The binder covered a patch of a Pseudomonas phage tail assembly chaperone made of a positively charged strand, an adjoining loop and a helix bearing a tryptophan. Every effect reported here rests on a computer model's assessment of the interface, so neither structures nor outcomes were measured.

Target: MTVKYAVFGEDGVLKSRLVKGIHEIPEAAMEVSESLWLRMTQETDGVWRLLADGTVEKTPLPPVATEVVIEAERAWRDGQMHLTQWLVDRHRDEQESTAMTLTPSEFAELQAFRQALRSWPQMPGFPHAQTRPAPPPWLFQQVE

Starting binder: SRFDGMSFEEFIREQLRLQREYFRLLREYEENKDEAIKQQLINLEAELAEARALYVEKYQEHYLNQ

Predicted structure:
């Protein structure tokens, strides 16, 4: 694991995500966990902010009508489908070879996650973000 | 800017494409410390940072002007 950092502006809003050994790490940079670093990249349904007490939180976007929240959740789902499409394409291409990157079990979990994404607008918790389909635990290890 | 003139859907798709490319190159750099790959990673983070700075504006334009 390479050490990850984030830089926040004077307003507390996330500016940059940095990786030790790739980017220059300014004095103002804050070390962040791998999971937080990934969430800040992938979760766009709020504003990432460093709070006065030193915690990092995703804060709500400006208030919008319920119709807009629904459209934002559909956009999130579409983004997750796009994010994972290359894994499906790679697996398909690798079927002509002996060097498969995903195990059959991992690929089945990926496809189940993608099916849950497609069904998200019909799920009981929609459009509440805390009830979104959860990705397989291994997924971000493969996205590297 | 590469994001100029994009619809919100186009903007989100491009942001995701850049994210995928960033992770792919990060893995390649960890396996092969090529300075050209390092520079690409630096450039990609700058583009992703620009996208983050534009996100609220693009979001509001899309939903307020629908």
């Amino acid at each position: 694991m390479t050490v990850k950092y984030a830089v926040f502006g004077e307003d507390g809003v996330l500016k940059s995500r940095l990786v030790k050994g790739i980017h220059e790490i300014p004095e103002a940079a804050m070390e962040v966990s791998e999971s937080l670093w990934l969430r800040m990249t992938q979760e766009t349904d709020g504003v990432w902010r460093l709070l006065a007490d030193g915690t990092v939180e995703k804060t709500p976007l400006p208030p919008v009508a319920t119709e807009v929240v629904i459209e934002a959740e559909r956009a999130w789902r579409d983004g997750q489908m796009h994010l994972t499409q290359w894994l499906v394409d790679r697996h398909r291409d690798e079927q002509e070879s002996t060097a498969m990157t995903l195990t059959p079990s991992e690929f089945a979990e990926l496809q189940a996650f993608r099916q849950a994404l497609r069904s998200w607008p019909q799920m009981p918790g929609f459009p509440h973000a805390q009830t979104r389909p959860a990705p397989p635990p291994w997924l971000f290890q493969q996205v590297e | 800017s590469r994001f100029d003139g994009m619809s919100f859907e186009e903007f989100i798709r491009e942001q995701l494409r850049l994210q995928r490319e960033y992770f792919r190159l990060l893995r390649e750099y960890e396996e092969n410390k090529d300075e050209a790959i390092k520079q690409q990673l630096i450039n990609l983070e700058a583009e992703l940072a620009e996208a983050r700075a534009l996100y609220v504006e693009k979001y509001q334009e899309h939903y307020l002007n629908q």

The binder's first helix lay against target Trp37 and Thr41, while its second ran past target Ile22, Arg17 and Leu61. All swaps were on the binder, and each variant was built from and compared with the best design so far, the reference.

Y22W+I42T replaced a tyrosine resting on target Trp37 and an isoleucine grazing target Ile22 and His23. The complex was predicted to be looser than the reference. No reliable pose emerged, so the contacts offered no explanation.

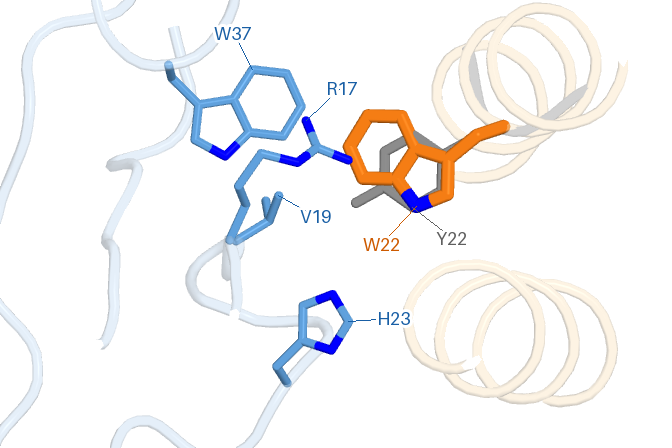
Y22W overlaid on the earlier pose, with the old side chain gray, the new one orange, and target Arg17, Val19, His23 and Trp37 blue. Throughout, dashed lines are the polar contacts of just the one model drawn; the discussion ignores those that don't recur across predictions.

In R52N+H62W, the outgoing arginine had touched target Leu14 and hydrogen-bonded to the Lys15 backbone, close to Arg17; the histidine had no consistent partner. Predicted binding rose sharply, making this the reference. Binder Asn52 only brushed target Arg17, Trp62 found no lasting contact, and the binder's Leu41 backbone gained a hydrogen bond to target His23. Relief of repulsion between the arginines may have contributed.

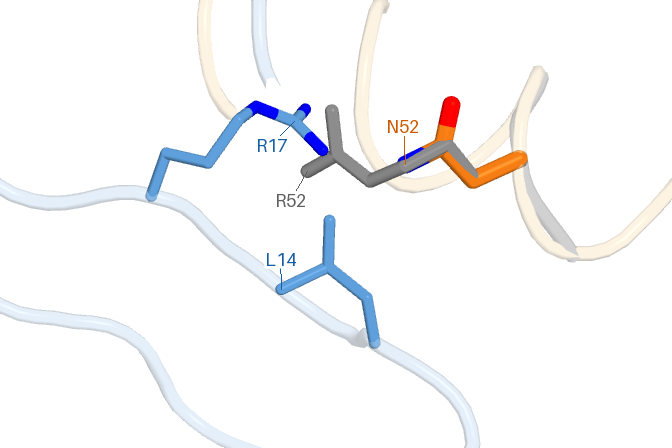
R52N beside target Leu14 and Arg17, with the old binder overlaid on the new pose.

L16T+Y22R altered the first helix, where the leucine met target Glu71 and Ala72 and the tyrosine met Trp37 and Thr41. With these swaps, the target was expected to be held far more weakly. The binder could not be placed with confidence, possibly because both swaps gave up hydrophobic surface.

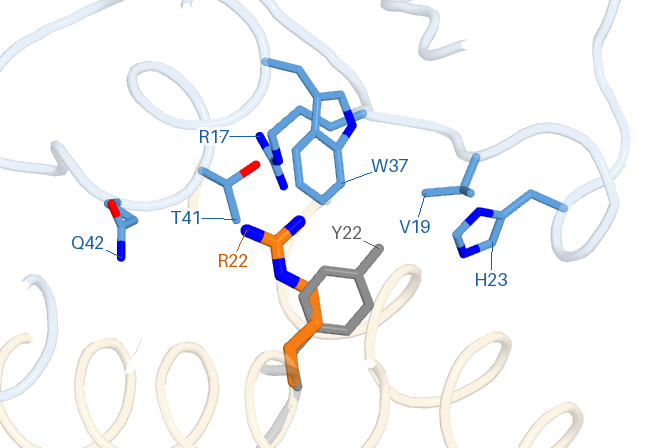
Y22R overlaid on the earlier pose, near target Arg17, Trp37 and Thr41.

R13V+R27Y exchanged two arginines, the first skimming target Glu67 and Glu71, the second lying against His82 and Gln85. The modelled complex was less tight than the reference. The valine settled on target Glu67 and the tyrosine kept only Gln85. Losing a positive charge near two glutamates may have mattered.

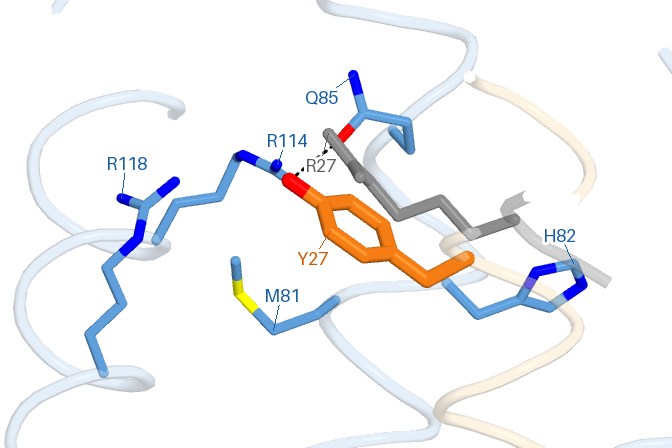
R27Y near target Met81, His82 and Gln85.

I12K+F23L replaced an isoleucine on target Val68 and a phenylalanine spanning target Trp37, Leu38, Thr41, Gln42, Gly79 and Leu83. Computed binding went up, and this became the reference. The pose shifted: the lysine hydrogen-bonded to target Thr44, the leucine kept Trp37, Thr41 and Gln42, and binder Tyr22 gained a hydrogen bond to the target's Arg17 backbone. The smaller leucine may have let the helix reseat, though the lysine could equally have driven the gain.

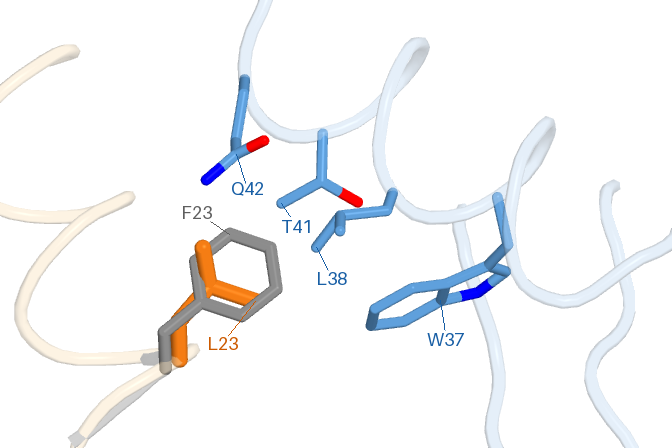
F23L among target Trp37, Leu38, Thr41 and Gln42, with the old binder overlaid on the new pose.

Y22E+L64Y changed that tyrosine, which also touched target His23, Trp37 and Thr41, and a leucine among target Val64, Val68 and Val69. Adopting the pair would weaken the predicted hold on the target. In a shifted pose, the glutamate formed a salt bridge with target Arg17 and still met Trp37, while binder Tyr64 had no stable contact. A charge pair apparently did not make up for the lost packing.

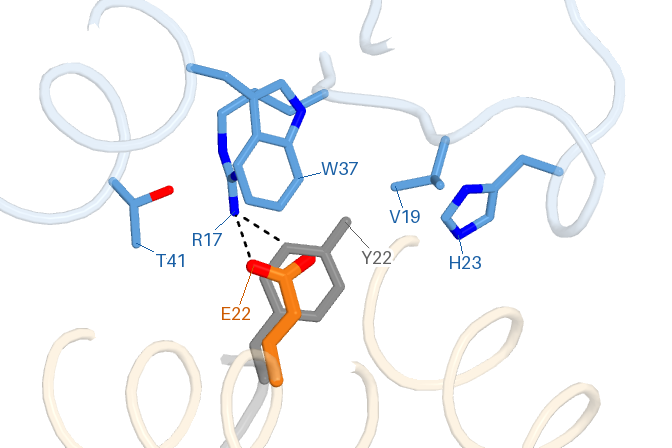
Y22E near target Arg17, His23 and Trp37.

L23F+Y59D restored phenylalanine where leucine touched target Trp37, Thr41 and Gln42, and replaced a tyrosine on target Leu61. The complex was predicted to be much looser than the reference. The aspartate paired with target Arg49, but the binder moved and its Tyr22, Leu48 and Asn52 lost hydrogen bonds to the target. The bulkier ring may have undone the earlier reseating.

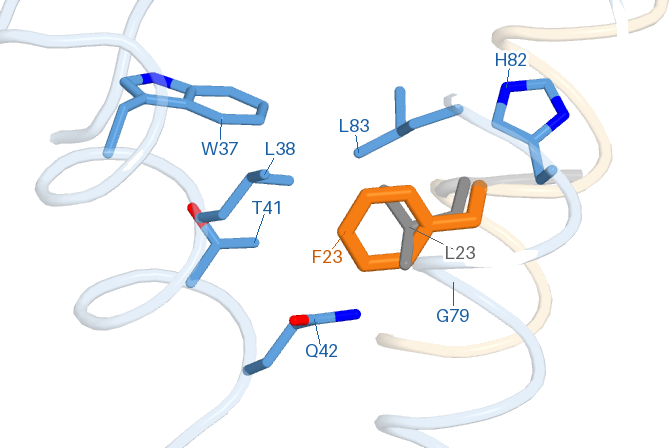
L23F near target Leu38, Thr41, Gln42 and Gly79, with the old binder overlaid on the new pose.

K38Y+A49W involved a lysine that lay on target Ile22 and hydrogen-bonded to the Gly21 backbone, and an alanine just reaching the target strand from Lys15 to Arg17. Predicted binding fell steeply. Without a trustworthy pose, losing the lysine and crowding the strand both remained possible causes.

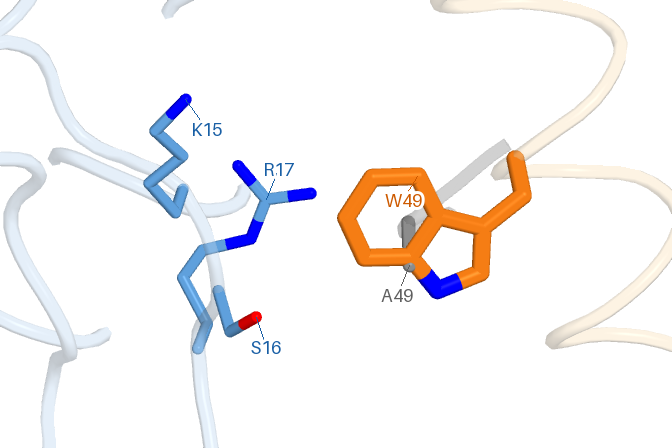
A49W beside target Lys15, Ser16 and Arg17.

Q19Y+N52R replaced a glutamine hydrogen-bonded to the target's Thr41 backbone and an asparagine bonded to target Arg17 and the Leu14 backbone. With this pair, the target was expected to be held much more weakly. The tyrosine leaned on target Thr41 and Gln42, the arginine again sat near Arg17, and binder Tyr22 lost its backbone bond to target Arg17 and its His23 contact. Added bulk, charge repulsion or both could have been responsible.

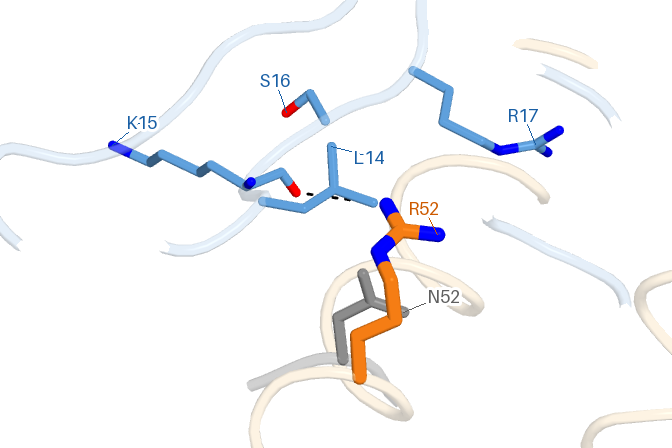
N52R beside target Leu14, Lys15 and Arg17.

L23A+E45D shortened the leucine on target Trp37, Thr41 and Gln42, and a glutamate that lay across target Ser16, Arg17, Leu18 and His23 while bonding to the Arg17 backbone. The computed complex was far weaker than the reference. Its pose was uncertain, but both side chains may have been too short for their partners.

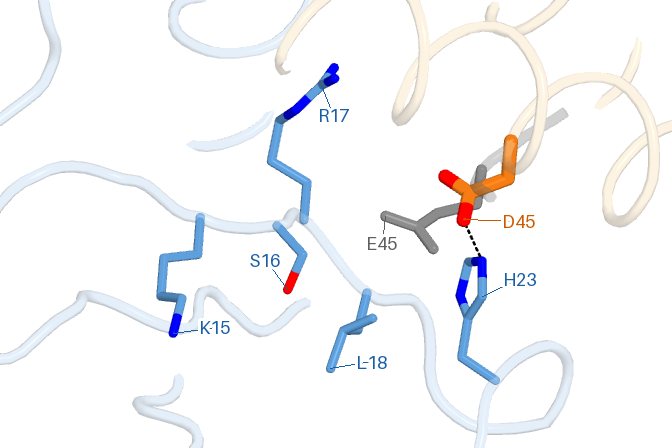
E45D near target Ser16, Arg17, Leu18 and His23.

K38L+A49L put leucines in place of the lysine at target Gly21 and Ile22 and the alanine skirting the strand. Modelled binding dropped a long way. There was no dependable pose, though a leucine side chain cannot supply the lysine's hydrogen bond.

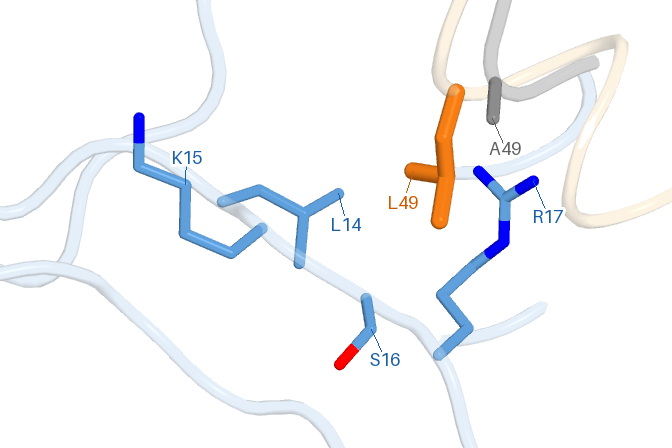
A49L alongside target Leu14 through Arg17.

K38A+E45D trimmed the same lysine on the target loop and the glutamate bridging the strand and His23. Taking these swaps would greatly loosen the predicted grip. The alanine scarcely reached target Ile22. The aspartate made a salt bridge with target Arg17 and a hydrogen bond to His23, but lacked the glutamate's broad packing and backbone bond, suggesting that reach mattered as well as charge.

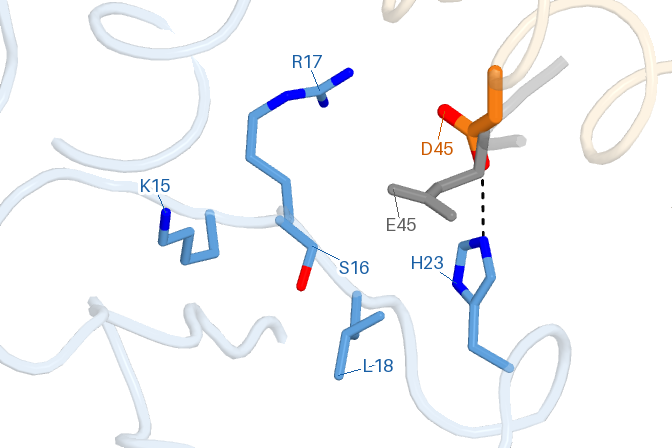
E45D with target Arg17, His23 and their neighbours.

Q19A+Y59W replaced the glutamine bonded to the target's Thr41 backbone and the tyrosine on target Leu61. The complex was predicted to be tighter and became the reference. The alanine sat against target Thr41, the tryptophan covered Leu61 and Pro62, and binder Tyr22 and Leu48 now packed against target Arg17. Better packing plausibly outweighed the hydrogen bonds lost, though neither swap was tested alone.

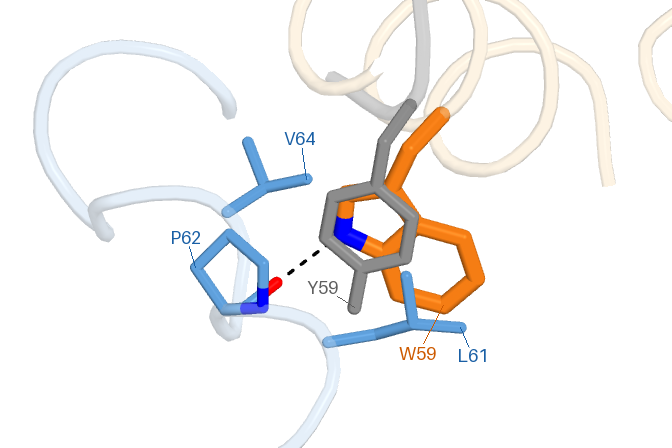
Y59W near target Leu61, Pro62 and Val64.

N52R+Y55R exchanged the asparagine bonded to target Arg17 and a tyrosine that touched target Leu61 and bonded to the Thr44 backbone. Predicted binding was about flat, so the reference stayed. Binder Arg55 kept both of the tyrosine's partners, while Arg52 again approached target Arg17. New contacts from binder Glu30 to target Met1 and Thr2 may have offset the repulsion and the contacts lost by binder Tyr22.

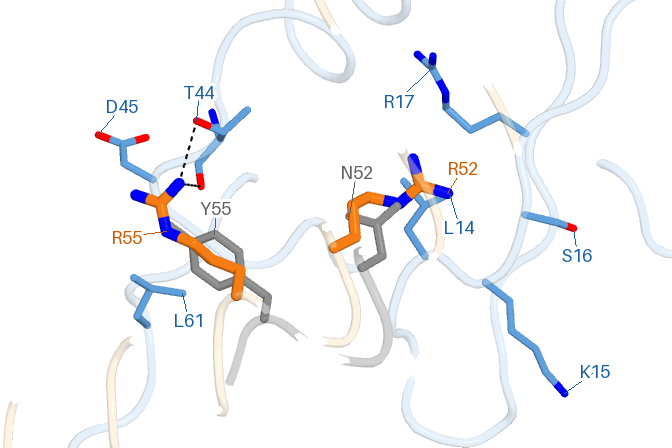
Y55R and N52R near target Leu14, Arg17, Thr44 and Leu61.

Q15M+L41V changed a glutamine on target Thr44 and a leucine on target Ile22 whose backbone bonded to His23. With these swaps, the target was expected to be held about as tightly, and they were not kept. Both new side chains retained their packing partners, and a fresh contact between binder Ile42 and target Ile22 perhaps balanced the lost hydrogen bond.

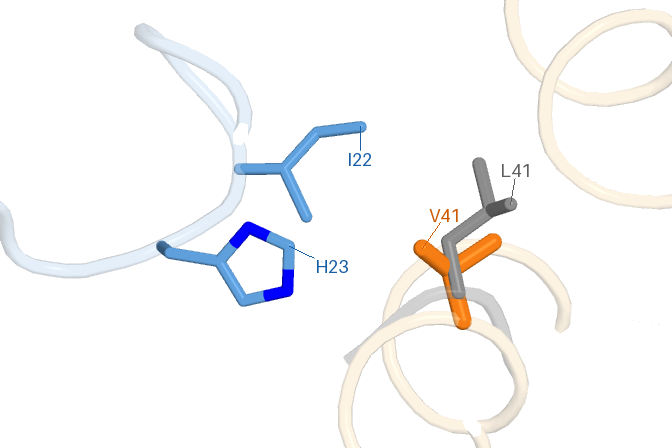
L41V beside target Ile22 and His23.

L16Y+A49M enlarged a leucine glancing off target Gln42 and Thr44 and the alanine by the strand. The modelled complex was about as tight as the reference, which was retained. The tyrosine stayed peripheral and the methionine rested on target Lys15. This tolerance hinted that losing binder Lys38 contributed to the earlier drops involving position 49.

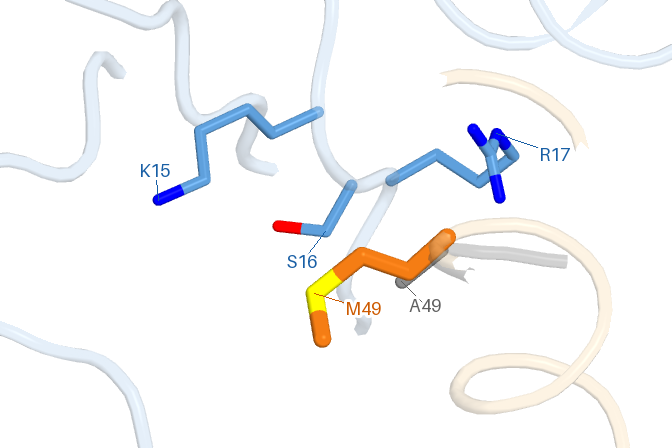
A49M beside target Lys15, Ser16 and Arg17.

The best design overall carried I12K+Q19A+F23L+R52N+Y59W+H62W. It had a confidently modelled interface and was predicted to bind far better than the start.

Final binder: SRFDGMSFEEFKREQLRLAREYLRLLREYEENKDEAIKQQLINLEAELAEANALYVEKWQEWYLNQ

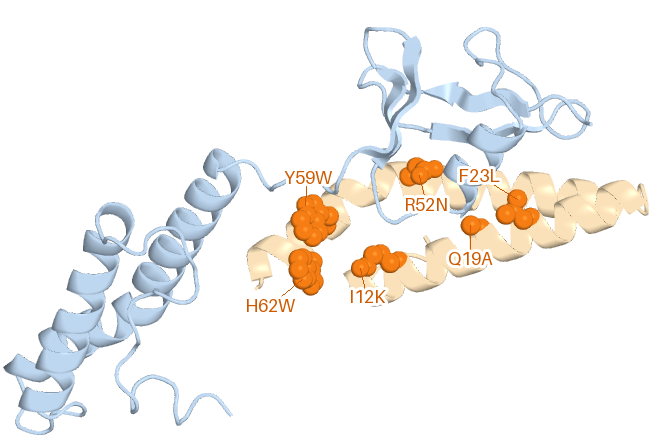
The final complex, with the target pale blue, the binder pale orange and side chains that differ from the start as orange spheres.

On the binder's first helix, the predictions favored Tyr22, whose ring can pack among target Arg17, His23, Trp37 and Thr41 while its hydroxyl reaches the strand backbone. Beside it they favored a small residue at 19 and a medium hydrophobic one at 23, the latter introduced together with Lys12. On the second helix, they favored Lys38 and an aliphatic residue at 41 against target Ile22, a full-length glutamate at 45 and a neutral asparagine at 52 by target Arg17, a broad aromatic at 59 over target Leu61 and Pro62, and leucine at 64 by target Val69. Binder positions 15, 49 and 55 allowed some variation.

Because the swaps came in pairs, these individual preferences remain inferences. The predictions argued against replacing binder Tyr22 or Lys38, shortening Glu45, putting phenylalanine or alanine at 23, adding bulk at 19, and trading packing for a salt bridge.